# Fitting an antibody to a tyrosine recombinase domain

A surface that mixes oily side chains, charges of both signs and exposed backbone poses a chemical problem: a binder must cover the nonpolar parts while offering partners to the polar groups it takes away from water. The surface here belongs to a Tyr recombinase domain-containing protein from Xanthomonadaceae, and the binder is an antibody Fv. Every structure and every effect on binding below comes from computation, not experiment.

Target sequence: MRSVAVKFYDRAAMRRLYRANPARAPLWMFMAHTGLRRGEIIGLEKCSVVAGRLLVESDPDESGEGRTKSGKWREVPLNRYARWALRHLPGPLVTVHKDTVSDWFKKDSELANVGGHLHRLRHTFCAHMVMAGVPLRRVQILAGHAEYSTTEKYYAHLTPEGDDAAVSRLKF

Starting design: VH: QVQLQQSGAELVRPGASVTLSCKASGYTFGSQEIHWVKQTPVHGLEWIGTIILIFGYTAYNQKFKGKAILTAGKSSSTAYMELRSLTSEDSAVYYCTGRRGSVPYWGQGTLVTVSA VL: DVVMTQTPLSLPVSLGDQASISCRSSQSLEKNPVFSSLHWYLQKPGQSPNLLIYKISNRASGVPDRFSGSGSGTDFTLKISRVEAEDLGVYFCSQGLGDRITFGGGTKLEIK

Structure prediction before any mutation:
């Protein structure tokens, strides 16, 4: 399998994005800290938040491939940034078209001079977890990738340590 | 149409335990959360706790920790609540509730009477 | 926990009157669709609570337009423009999504 070079935002870029439009910053922060797809964010009222965990059913409309690839539930623990962002989300999103969310992001990313498309927030979520040493299978589960090959293709090269360093961790 | 079907009325003795059930049917879309609520004339409606059927995660009102235990059935379509060490203060109507999107829906209630 | 305080506890009316019931929260309720879910219920004797208004101002299916909800922040109101006999019973507000649901103490709407 050939790796695909994906772009994601570093911490400085995310800070610029937040400053560019403070009213929408909670939306981008929430997406970057949960990895939600565009369709999942506009359908957020269908999710559950219990014991600090966000319960998400994959958005059938987002898949475009029918129900056999979606409809699975996943859970995403909410860190302190995601919890703050959730409380401050701009207005009810259920009435907003998904293209509108993309247009909002386009405008805010241009104002912040960071470029990219809305999906880069999800790449940012995945990439930073992998760089922090989160196992790829866990990243797959949190991101809701139907195929492990998707997670491996985009993010495996970001893993922070090689085989020698990994085996050296064994202490028994 | 989503329906929550609760188990029937219970007449039990002090010190015993009882398990109530709540079966979700007709559910095709929405959240997996089931909430349990106690109703008495003195205290009105009180949230007891919440369970996520598919994963079994629970959250409890601190007042009811140790009194109530929430579990999910194997099919993930039924929620259970065990009430332990019953006293007369546990006599109440118990509801389960859920939601579809932002719209809540309620079971019919289960009367529990604790009588010596 | 968010405490919901309902007033009045009892509201005697004549049929045809306007009625107004207040619910106040101890913390500002967020307008976020995941967190901000202030609902109003009517419970008649021997029945489970029946949803009247969800998300502050949206009438549930089959609820007459004489019922309306409003409010923001910490202050919320249910209004009945012309009370009918079928409207008698106990009204509750609630807040919360997911865990940590809390209810108002109830308002009994009854005939003078």
């Amino acid at each position: 399998m050939r790796s695909v070079a994906v772009k994601f935002y570093d911490r400085a870029a995310m800070r610029r994005l937040y400053r560019a439009n403070p009213a929408r910053a909670p939306l981008w922060m929430f997406m970057a800290h949960t990895g939600l797809r565009r369709g999942e964010i506009i359908g957020l009222e269908k999710c559950s938040v219990v014991a600090g965990r966000l319960l998400v059913e994959s958005d059938p409309d987002e898949s475009g491939e029918g129900r056999t690839k979606s409809g699975k539930w996943r859970e995403v623990p909410l860190n302190r940034y995601a919890r703050w962002a959730l409380r401050h989300l701009p207005g009810p999103l259920v009435t907003v078209h998904k293209d509108t969310v993309s247009d909002w992001f386009k405008k805010d990313s241009e104002l912040a001079n960071v470029g990219g498309h809305l999906h880069r927030l999800r790449h940012t979520f995945c990439a930073h977890m992998v760089m922090a040493g989160v196992p790829l299978r866990r990243v797959q589960i949190l991101a809701g990738h139907a195929e492990y090959s998707t997670t491996e293709k985009y993010y495996a090269h970001l893993t922070p340590e090689g085989d020698d360093a990994a085996v050296s961790r064994l202490k028994f | 149409q989503v329906q929550l079907q609760q188990s029937g009325a219970e007449l039990v003795r002090p010190g015993a335990s009882v398990t109530l059930s709540c079966k979700a049917s007709g559910y095709t879309f929405g959240s997996q959360e089931i909430h349990w609520v106690k109703q008495t004339p003195v205290h009105g409606l009180e949230w007891i706790g919440t369970i996520i059927l598919i994963f079994g995660y629970t959250a409890y009102n601190q007042k009811f920790k140790g009194k109530a235990i929430l579990t999910a059935g194997k099919s993930s379509s039924t929620a259970y609540m065990e009430l332990r060490s019953l006293t007369s203060e546990d006599s109440a109507v118990y509801y389960c509730t859920g939601r579809r999107g932002s719209v809540p829906y309620w079971g019919q209630g289960t009367l529990v009477t604790v009588s010596a | 926990d968010v405490v919901m305080t309902q007033t009045p506890l009892s509201l005697p009316v004549s049929l045809g009157d306007q009625a107004s019931i207040s619910c106040r929260s101890s913390q500002s309720l967020e307008k976020n669709p995941v967190f901000s879910s202030l609902h109003w219920y009517l419970q008649k004797p021997g029945q489970s609570p029946n949803l009247l208004i969800y998300k502050i101002s949206n009438r549930a299916s089959g609820v007459p337009d004489r019922f309306s909800g409003s409010g923001s922040g910490t202050d919320f109101t249910l209004k009945i423009s012309r009370v009918e006999a079928e409207d008698l019973g106990v009204y509750f507000c609630s807040q919360g999504l997911g865990d940590r649901i809390t209810f108002g103490g109830g308002t009994k709407l009854e005939i003078k």

Numbering runs sequentially along each chain, not by an antibody scheme. Binder residues are marked heavy or light, and unmarked residues are the target's.

In the starting model, the heavy chain's CDR-H2 loop covers the strand residues V50, R53, L55, W73 and E75, while CDR-H3 hydrogen-bonds to E45 and C47. The light chain's CDR-L1 lies against the helical leucines L44 and L86, and CDR-L3 reaches the loop at A51. Each step alters the working design, the best so far, and is compared with it.

## Step 1: heavy R99G

What happens to affinity for the target when heavy R99G is introduced?

Result: Predicted affinity falls sharply. Heavy R99, in CDR-H3, hydrogen-bonds to the backbone of E45 and C47, whereas the glycine variant cannot be placed reliably on the target. Glycine has no side chain to make those bonds, which suggests that they help anchor the complex. The arginine stays.

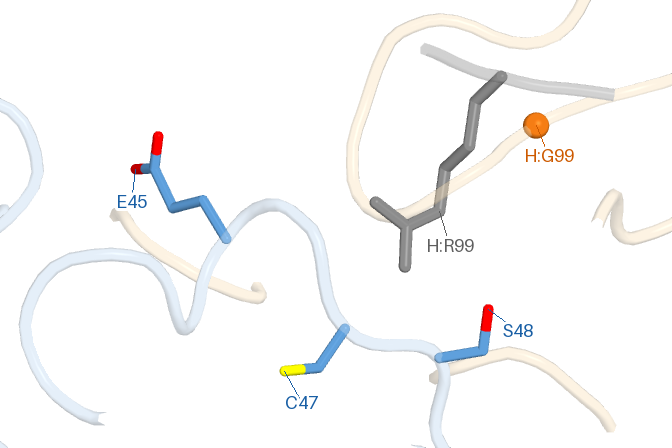
Heavy R99G near E45, C47 and S48, with the old side chain in gray, the new one in orange and target residues in blue. Only one of the repeated predictions is pictured each time, with dashes for its possible hydrogen bonds; the text follows the consensus of the predictions, so the two can differ.

## Step 2: light E30P

If we swap in light E30P, does the binder hold onto the target any differently?

Result: Yes, it is predicted to hold on better. The glutamate in CDR-L1 has no lasting contact with the target, and proline only grazes R87. So small a contact hardly explains the gain, but proline restricts the backbone and may steady the loop. Light P30 joins the working design.

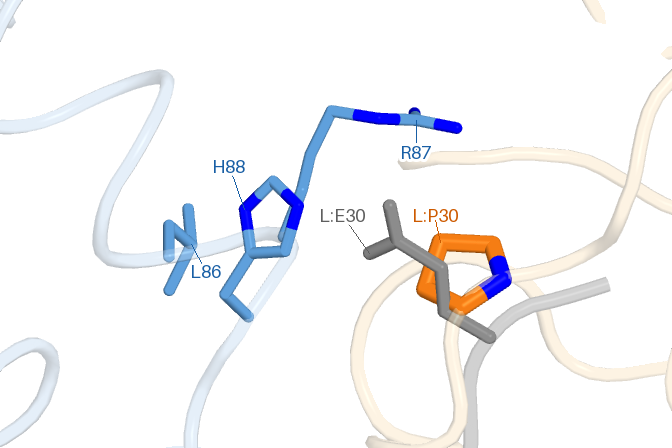
Light E30P beside L86, R87 and H88.

## Step 3: light F35Y

Does light F35Y reduce binding to the target?

Result: Yes, modelled binding drops heavily. Light F35, in CDR-L1, rests against L86, and with tyrosine no dependable arrangement of the complex emerges. Tyrosine adds only a hydroxyl, so this nonpolar spot probably lacks either room or a hydrogen-bond partner for it. Phenylalanine is kept.

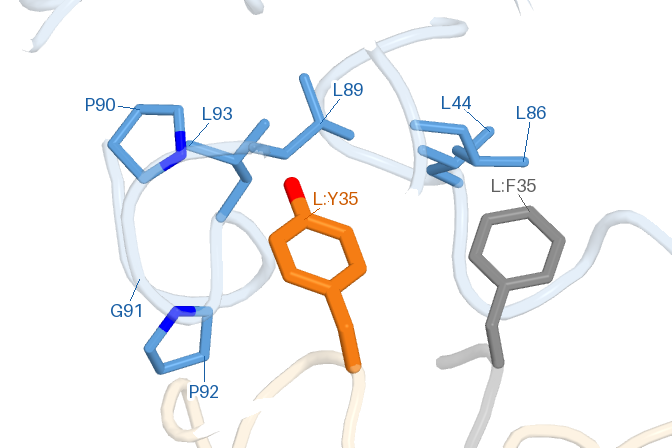
Light F35Y, laid onto the earlier design's pose, among L44, L86 and L89 through L93.

## Step 4: heavy S31G

Would heavy S31G likely compromise the binder's hold on the target?

Result: Unlikely; the predicted hold stays about the same. The serine in CDR-H1 has no consistent contact, and glycine just brushes W73. Elsewhere, heavy Y57 trades R53 for L55, and light P33 leaves P92. The serine seems to contribute little, but removing it brings no advantage, so it remains.

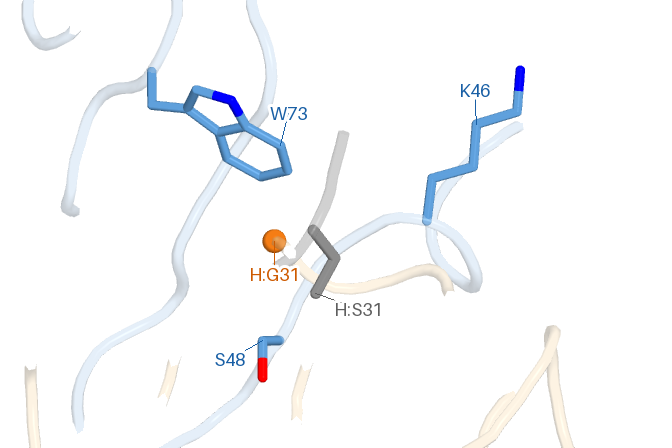
Heavy S31G near K46, S48 and W73.

## Step 5: light N32D

Does light N32D make the association less stable?

Result: Yes, it is predicted to be far less stable. Light N32, in CDR-L1, lies against L89 in the working design and hydrogen-bonds to the backbone of L86 in the starting model. The aspartate variant has no trustworthy placement. Since the two side chains are nearly the same size, the likely problem is a negative charge beside leucines and backbone carbonyls. Asparagine stays.

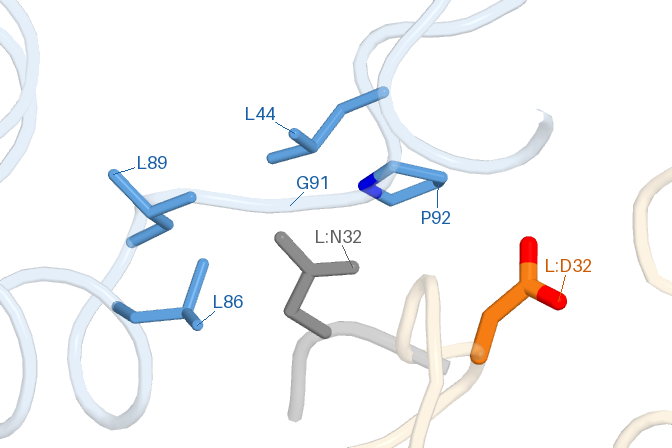
Light N32D, laid onto the earlier design's pose, near L44, L86, L89, G91 and P92.

## Step 6: heavy I52S

Compare the heavy I52S variant with the working design: which binds more tightly?

Result: The working design does, by a wide predicted margin. Heavy I52, in CDR-H2, covers V50 and L55, and with serine the binding position becomes uncertain. A small, polar side chain presumably leaves this hydrophobic strand surface poorly covered. The substitution is dropped.

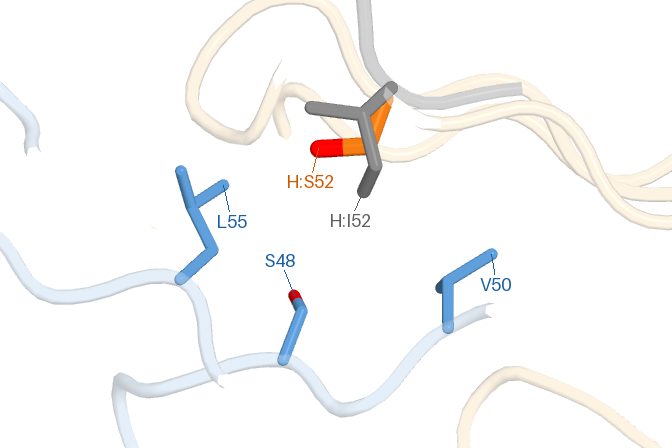
Heavy I52S, laid onto the earlier design's pose, beside S48, V50 and L55.

## Step 7: light G98I

What happens to affinity when light G98I is introduced?

Result: Predicted affinity falls. The glycine in CDR-L3 barely reaches V49 and V50, while isoleucine presses against V49 and L86, and light F35 gains contact with L44. These additions look favorable and do not explain the loss. A branched side chain may strain the loop, but glycine is retained whatever the cause.

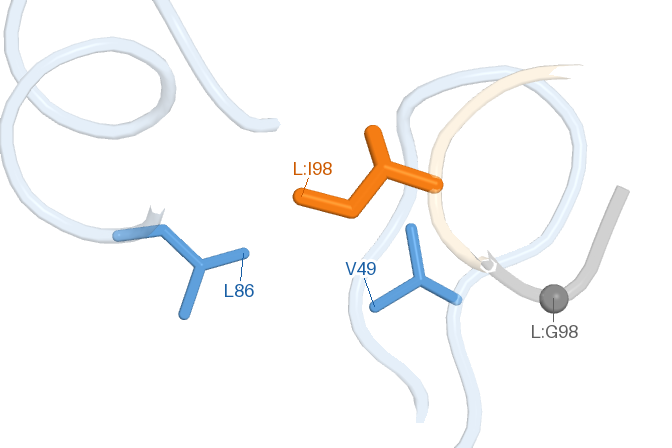
Light G98I near V49 and L86, with the old binder laid onto the new pose.

## Step 8: heavy Y57R

If we swap in heavy Y57R, does the binder hold on any differently?

Result: Yes, it is predicted to hold on far better. The tyrosine in CDR-H2 lies against R53 and E75 and hydrogen-bonds to E75. Arginine keeps both neighbors and forms a salt bridge with E75, which heavy F55 now touches too. The new charge sits close to the positive R53, but pairing with the glutamate apparently outweighs that repulsion. Heavy R57 is carried forward.

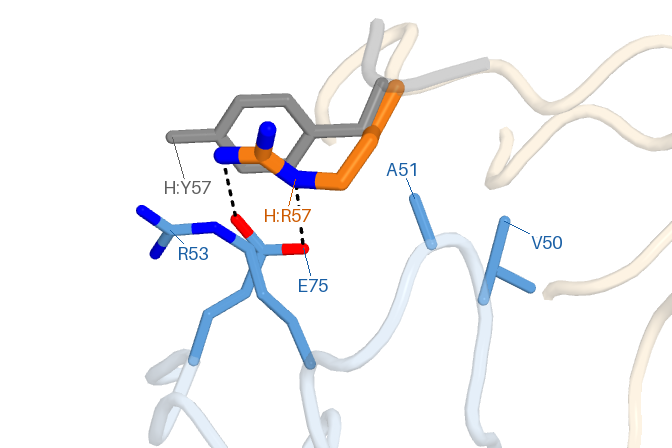
Heavy Y57R among V50, A51, R53 and E75.

## Step 9: heavy I54V

Does heavy I54V reduce binding?

Result: No, predicted binding holds. Isoleucine at this CDR-H2 position meets K69, S70 and W73, and the shorter valine keeps S70 and W73. Heavy S102 loses a backbone hydrogen bond to E45 and light P33 loses contact with P92, at no evident cost. A smaller nonpolar group seems sufficient, though no better, so isoleucine stays.

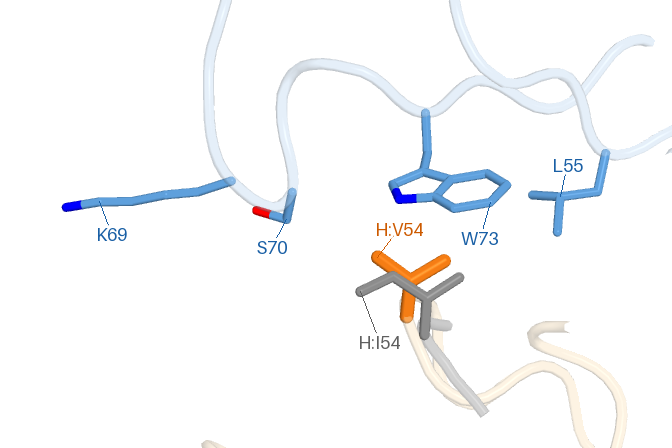
Heavy I54V beside L55, K69, S70 and W73.

## Step 10: heavy F55T, heavy R57H and light G98D

Would heavy F55T, heavy R57H and light G98D together likely compromise the hold?

Result: Yes, the predicted hold is much weaker. In CDR-H2, heavy F55 spans L55, W73 and E75, but threonine reaches only W73. Heavy H57 offers E75 a hydrogen bond in place of the salt bridge. In CDR-L3, light D98 goes beyond glycine's faint touch on V49, contacting S48 and V49 and hydrogen-bonding to the V49 backbone. Lost aromatic cover and charge pairing are plausible causes, but the blame cannot be assigned to any one substitution. None is kept.

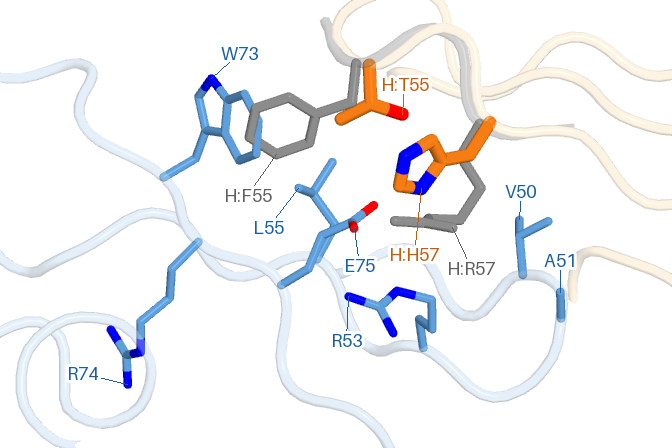
Heavy R57H and heavy F55T near V50, A51, R53, L55, W73, R74 and E75.

## Step 11: light D99T

Does light D99T make the association less stable?

Result: Yes, computed stability drops steeply. Light D99, in CDR-L3, hydrogen-bonds to the backbone of A51, and the threonine variant settles into no convincing complex. Threonine can also hydrogen-bond, but it may lack the reach or charge that this contact needs. Aspartate stays.

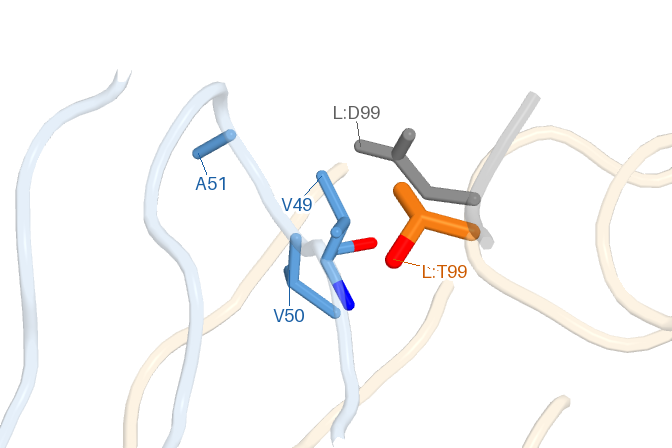
Light D99T, laid onto the earlier design's pose, beside V49, V50 and A51.

## Step 12: light N32M

Compare the light N32M variant with the working design: which binds more tightly?

Result: Neither; the predictions look equivalent. Asparagine now only skims L86 and L89, while methionine nestles against L89. Together with step 5, this suggests that the position accepts neutral side chains, polar or nonpolar, but not a negative one. Asparagine remains.

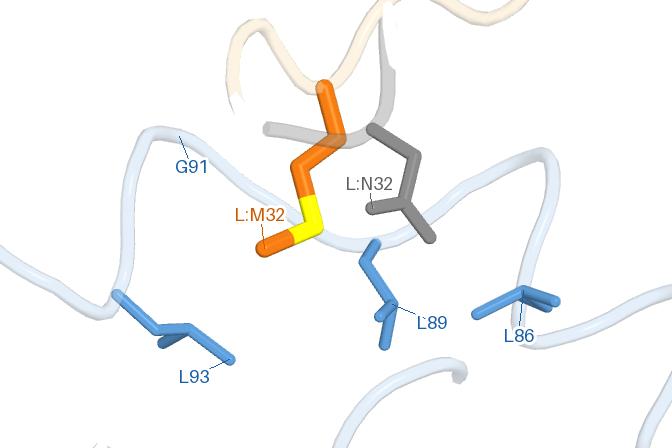
Light N32M near L86, L89, G91 and L93.

## Step 13: heavy I54Q

What happens to affinity when heavy I54Q is introduced?

Result: Predicted affinity falls. Glutamine keeps isoleucine's contact with W73 but gives up K69 and S70. Heavy R57 also lies less closely against E75, although the backbone of light S28 gains a hydrogen bond to R87. Since valine is tolerated here, a branched, nonpolar group probably suits this spot better than a flexible amide. Isoleucine is kept.

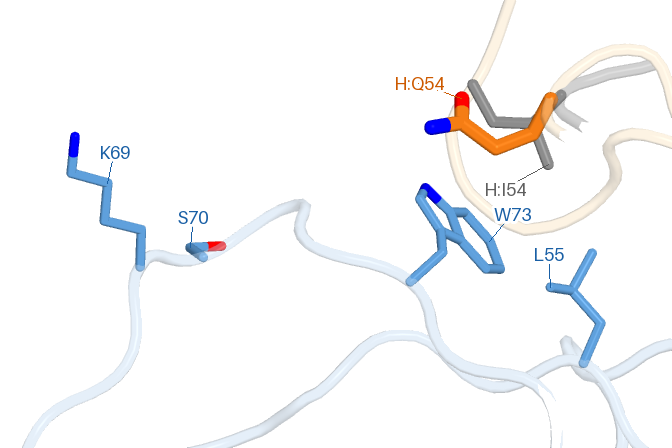
Heavy I54Q beside L55, K69, S70 and W73.

## Step 14: heavy Q32K, heavy I52M and light G98E

If we swap in heavy Q32K, heavy I52M and light G98E, does the binder hold on any differently?

Result: Yes, it is predicted to hold on better. In CDR-H1, heavy K32 keeps glutamine's contacts with L55 and W73 and adds a backbone hydrogen bond to S48. Heavy M52 still covers V50 and L55, unlike a small polar residue, and extends to E75. Light E98 grazes R83, whereas glycine grazes V49.

Elsewhere, heavy R57 and heavy A59 meet A51, and light N32 hydrogen-bonds to the L89 backbone, while heavy S102 eases away from E45 and light P33 leaves P92. Broader coverage of the strands may explain the gain, but no substitution can be credited alone. All three enter the working design.

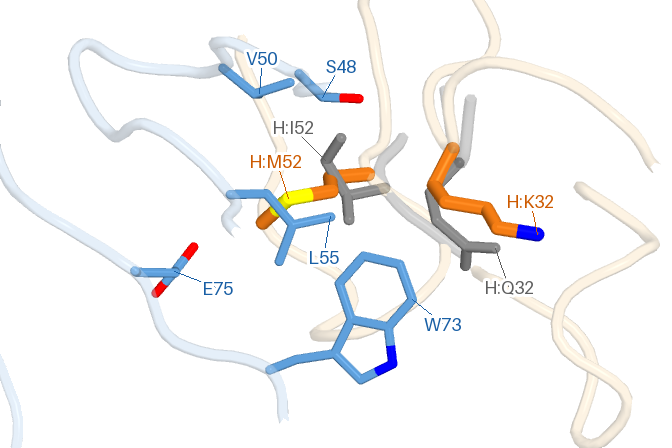
Heavy I52M and heavy Q32K among S48, V50, L55, W73 and E75.

## Step 15: heavy R99T

Does heavy R99T reduce binding?

Result: Yes, predicted binding weakens. Arginine's hydrogen bonds to the E45 and C47 backbone disappear, and threonine makes no lasting contact. Heavy S102 also loses a hydrogen bond to E45, while light F35 picks up L54. As with glycine, the side chain is probably too short to reach the target's backbone. Arginine stays.

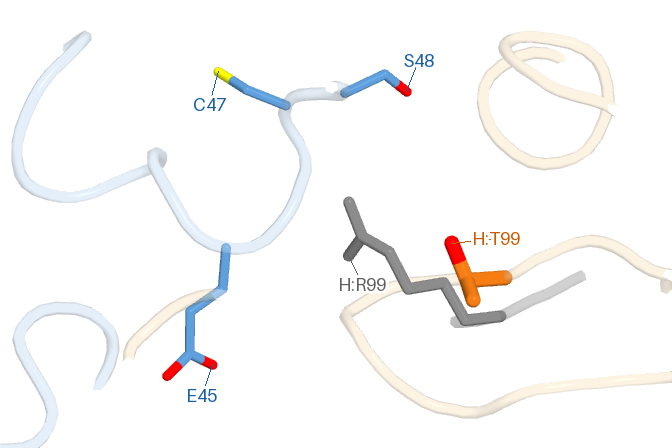
Heavy R99T near E45, C47 and S48.

## Step 16: heavy T28Q, heavy S31T and heavy A59V

Would heavy T28Q, heavy S31T and heavy A59V together likely compromise the hold?

Result: Unlikely; the predicted hold stays about the same. In CDR-H1, neither heavy T28 nor heavy Q28 engages the target steadily. Heavy T31 leans on K46, where serine only skims K46, C47 and S48. In CDR-H2, heavy V59 adds V50 to alanine's contact with A51, and light F35 gains L54. The extra contacts bring no net benefit, and the set is not adopted.

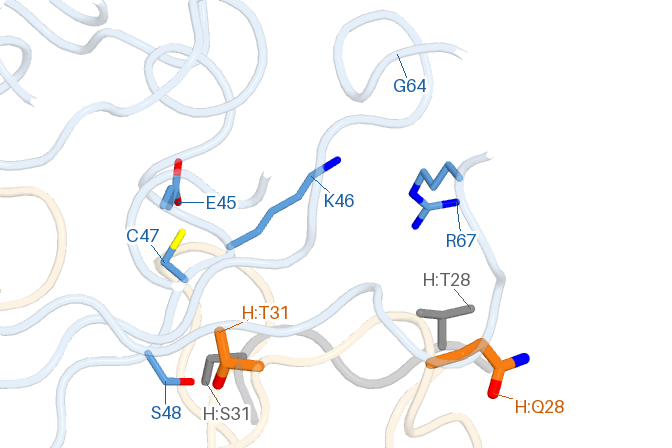
Heavy S31T and heavy T28Q with E45, K46, C47, S48, G64 and R67.

## The resulting design

The best design is the one from step 14, carrying heavy Q32K, I52M and Y57R and light E30P and G98E. It is predicted to bind far better than the starting design, and its interface is modelled with confidence.

Final design: VH: QVQLQQSGAELVRPGASVTLSCKASGYTFGSKEIHWVKQTPVHGLEWIGTIMLIFGRTAYNQKFKGKAILTAGKSSSTAYMELRSLTSEDSAVYYCTGRRGSVPYWGQGTLVTVSA VL: DVVMTQTPLSLPVSLGDQASISCRSSQSLPKNPVFSSLHWYLQKPGQSPNLLIYKISNRASGVPDRFSGSGSGTDFTLKISRVEAEDLGVYFCSQGLEDRITFGGGTKLEIK

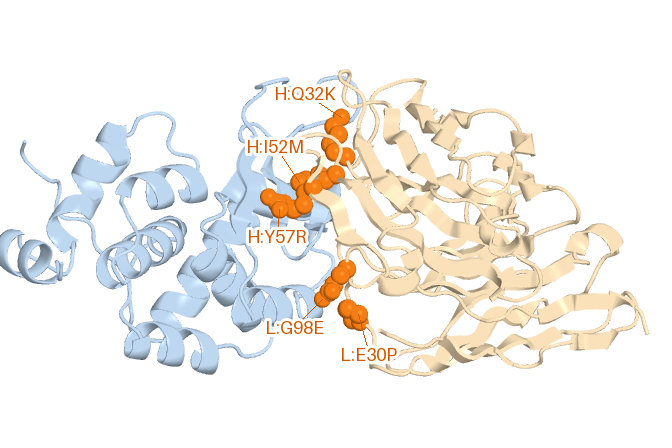
The whole final complex, with the target in pale blue, the binder in pale orange and side chains that differ from the start as orange spheres.

## What this target wants from a binder

On the strands, the predictions favor nonpolar cover for V50, L55 and W73: isoleucine or methionine at heavy 52, isoleucine or valine at heavy 54, and probably phenylalanine at heavy 55. Beside this patch, they strongly favor arginine at heavy 57 to pair with E75.

The target's backbone appears to need specific partners, namely arginine at heavy 99 for E45 and C47 and aspartate at light 99 for A51. Near L44 and L86, the models prefer phenylalanine at light 35, a neutral residue at light 32 and proline at light 30. Lysine at heavy 32 and glutamate at light 98 are supported only in combination with methionine at heavy 52.

The predictions disfavor short side chains at heavy 99, polar replacements at heavy 52 and 54, an added hydroxyl at light 35, a negative charge at light 32, isoleucine at light 98 and threonine at light 99. More contact alone does not reliably improve modelled binding; each side chain has to suit the chemistry it faces.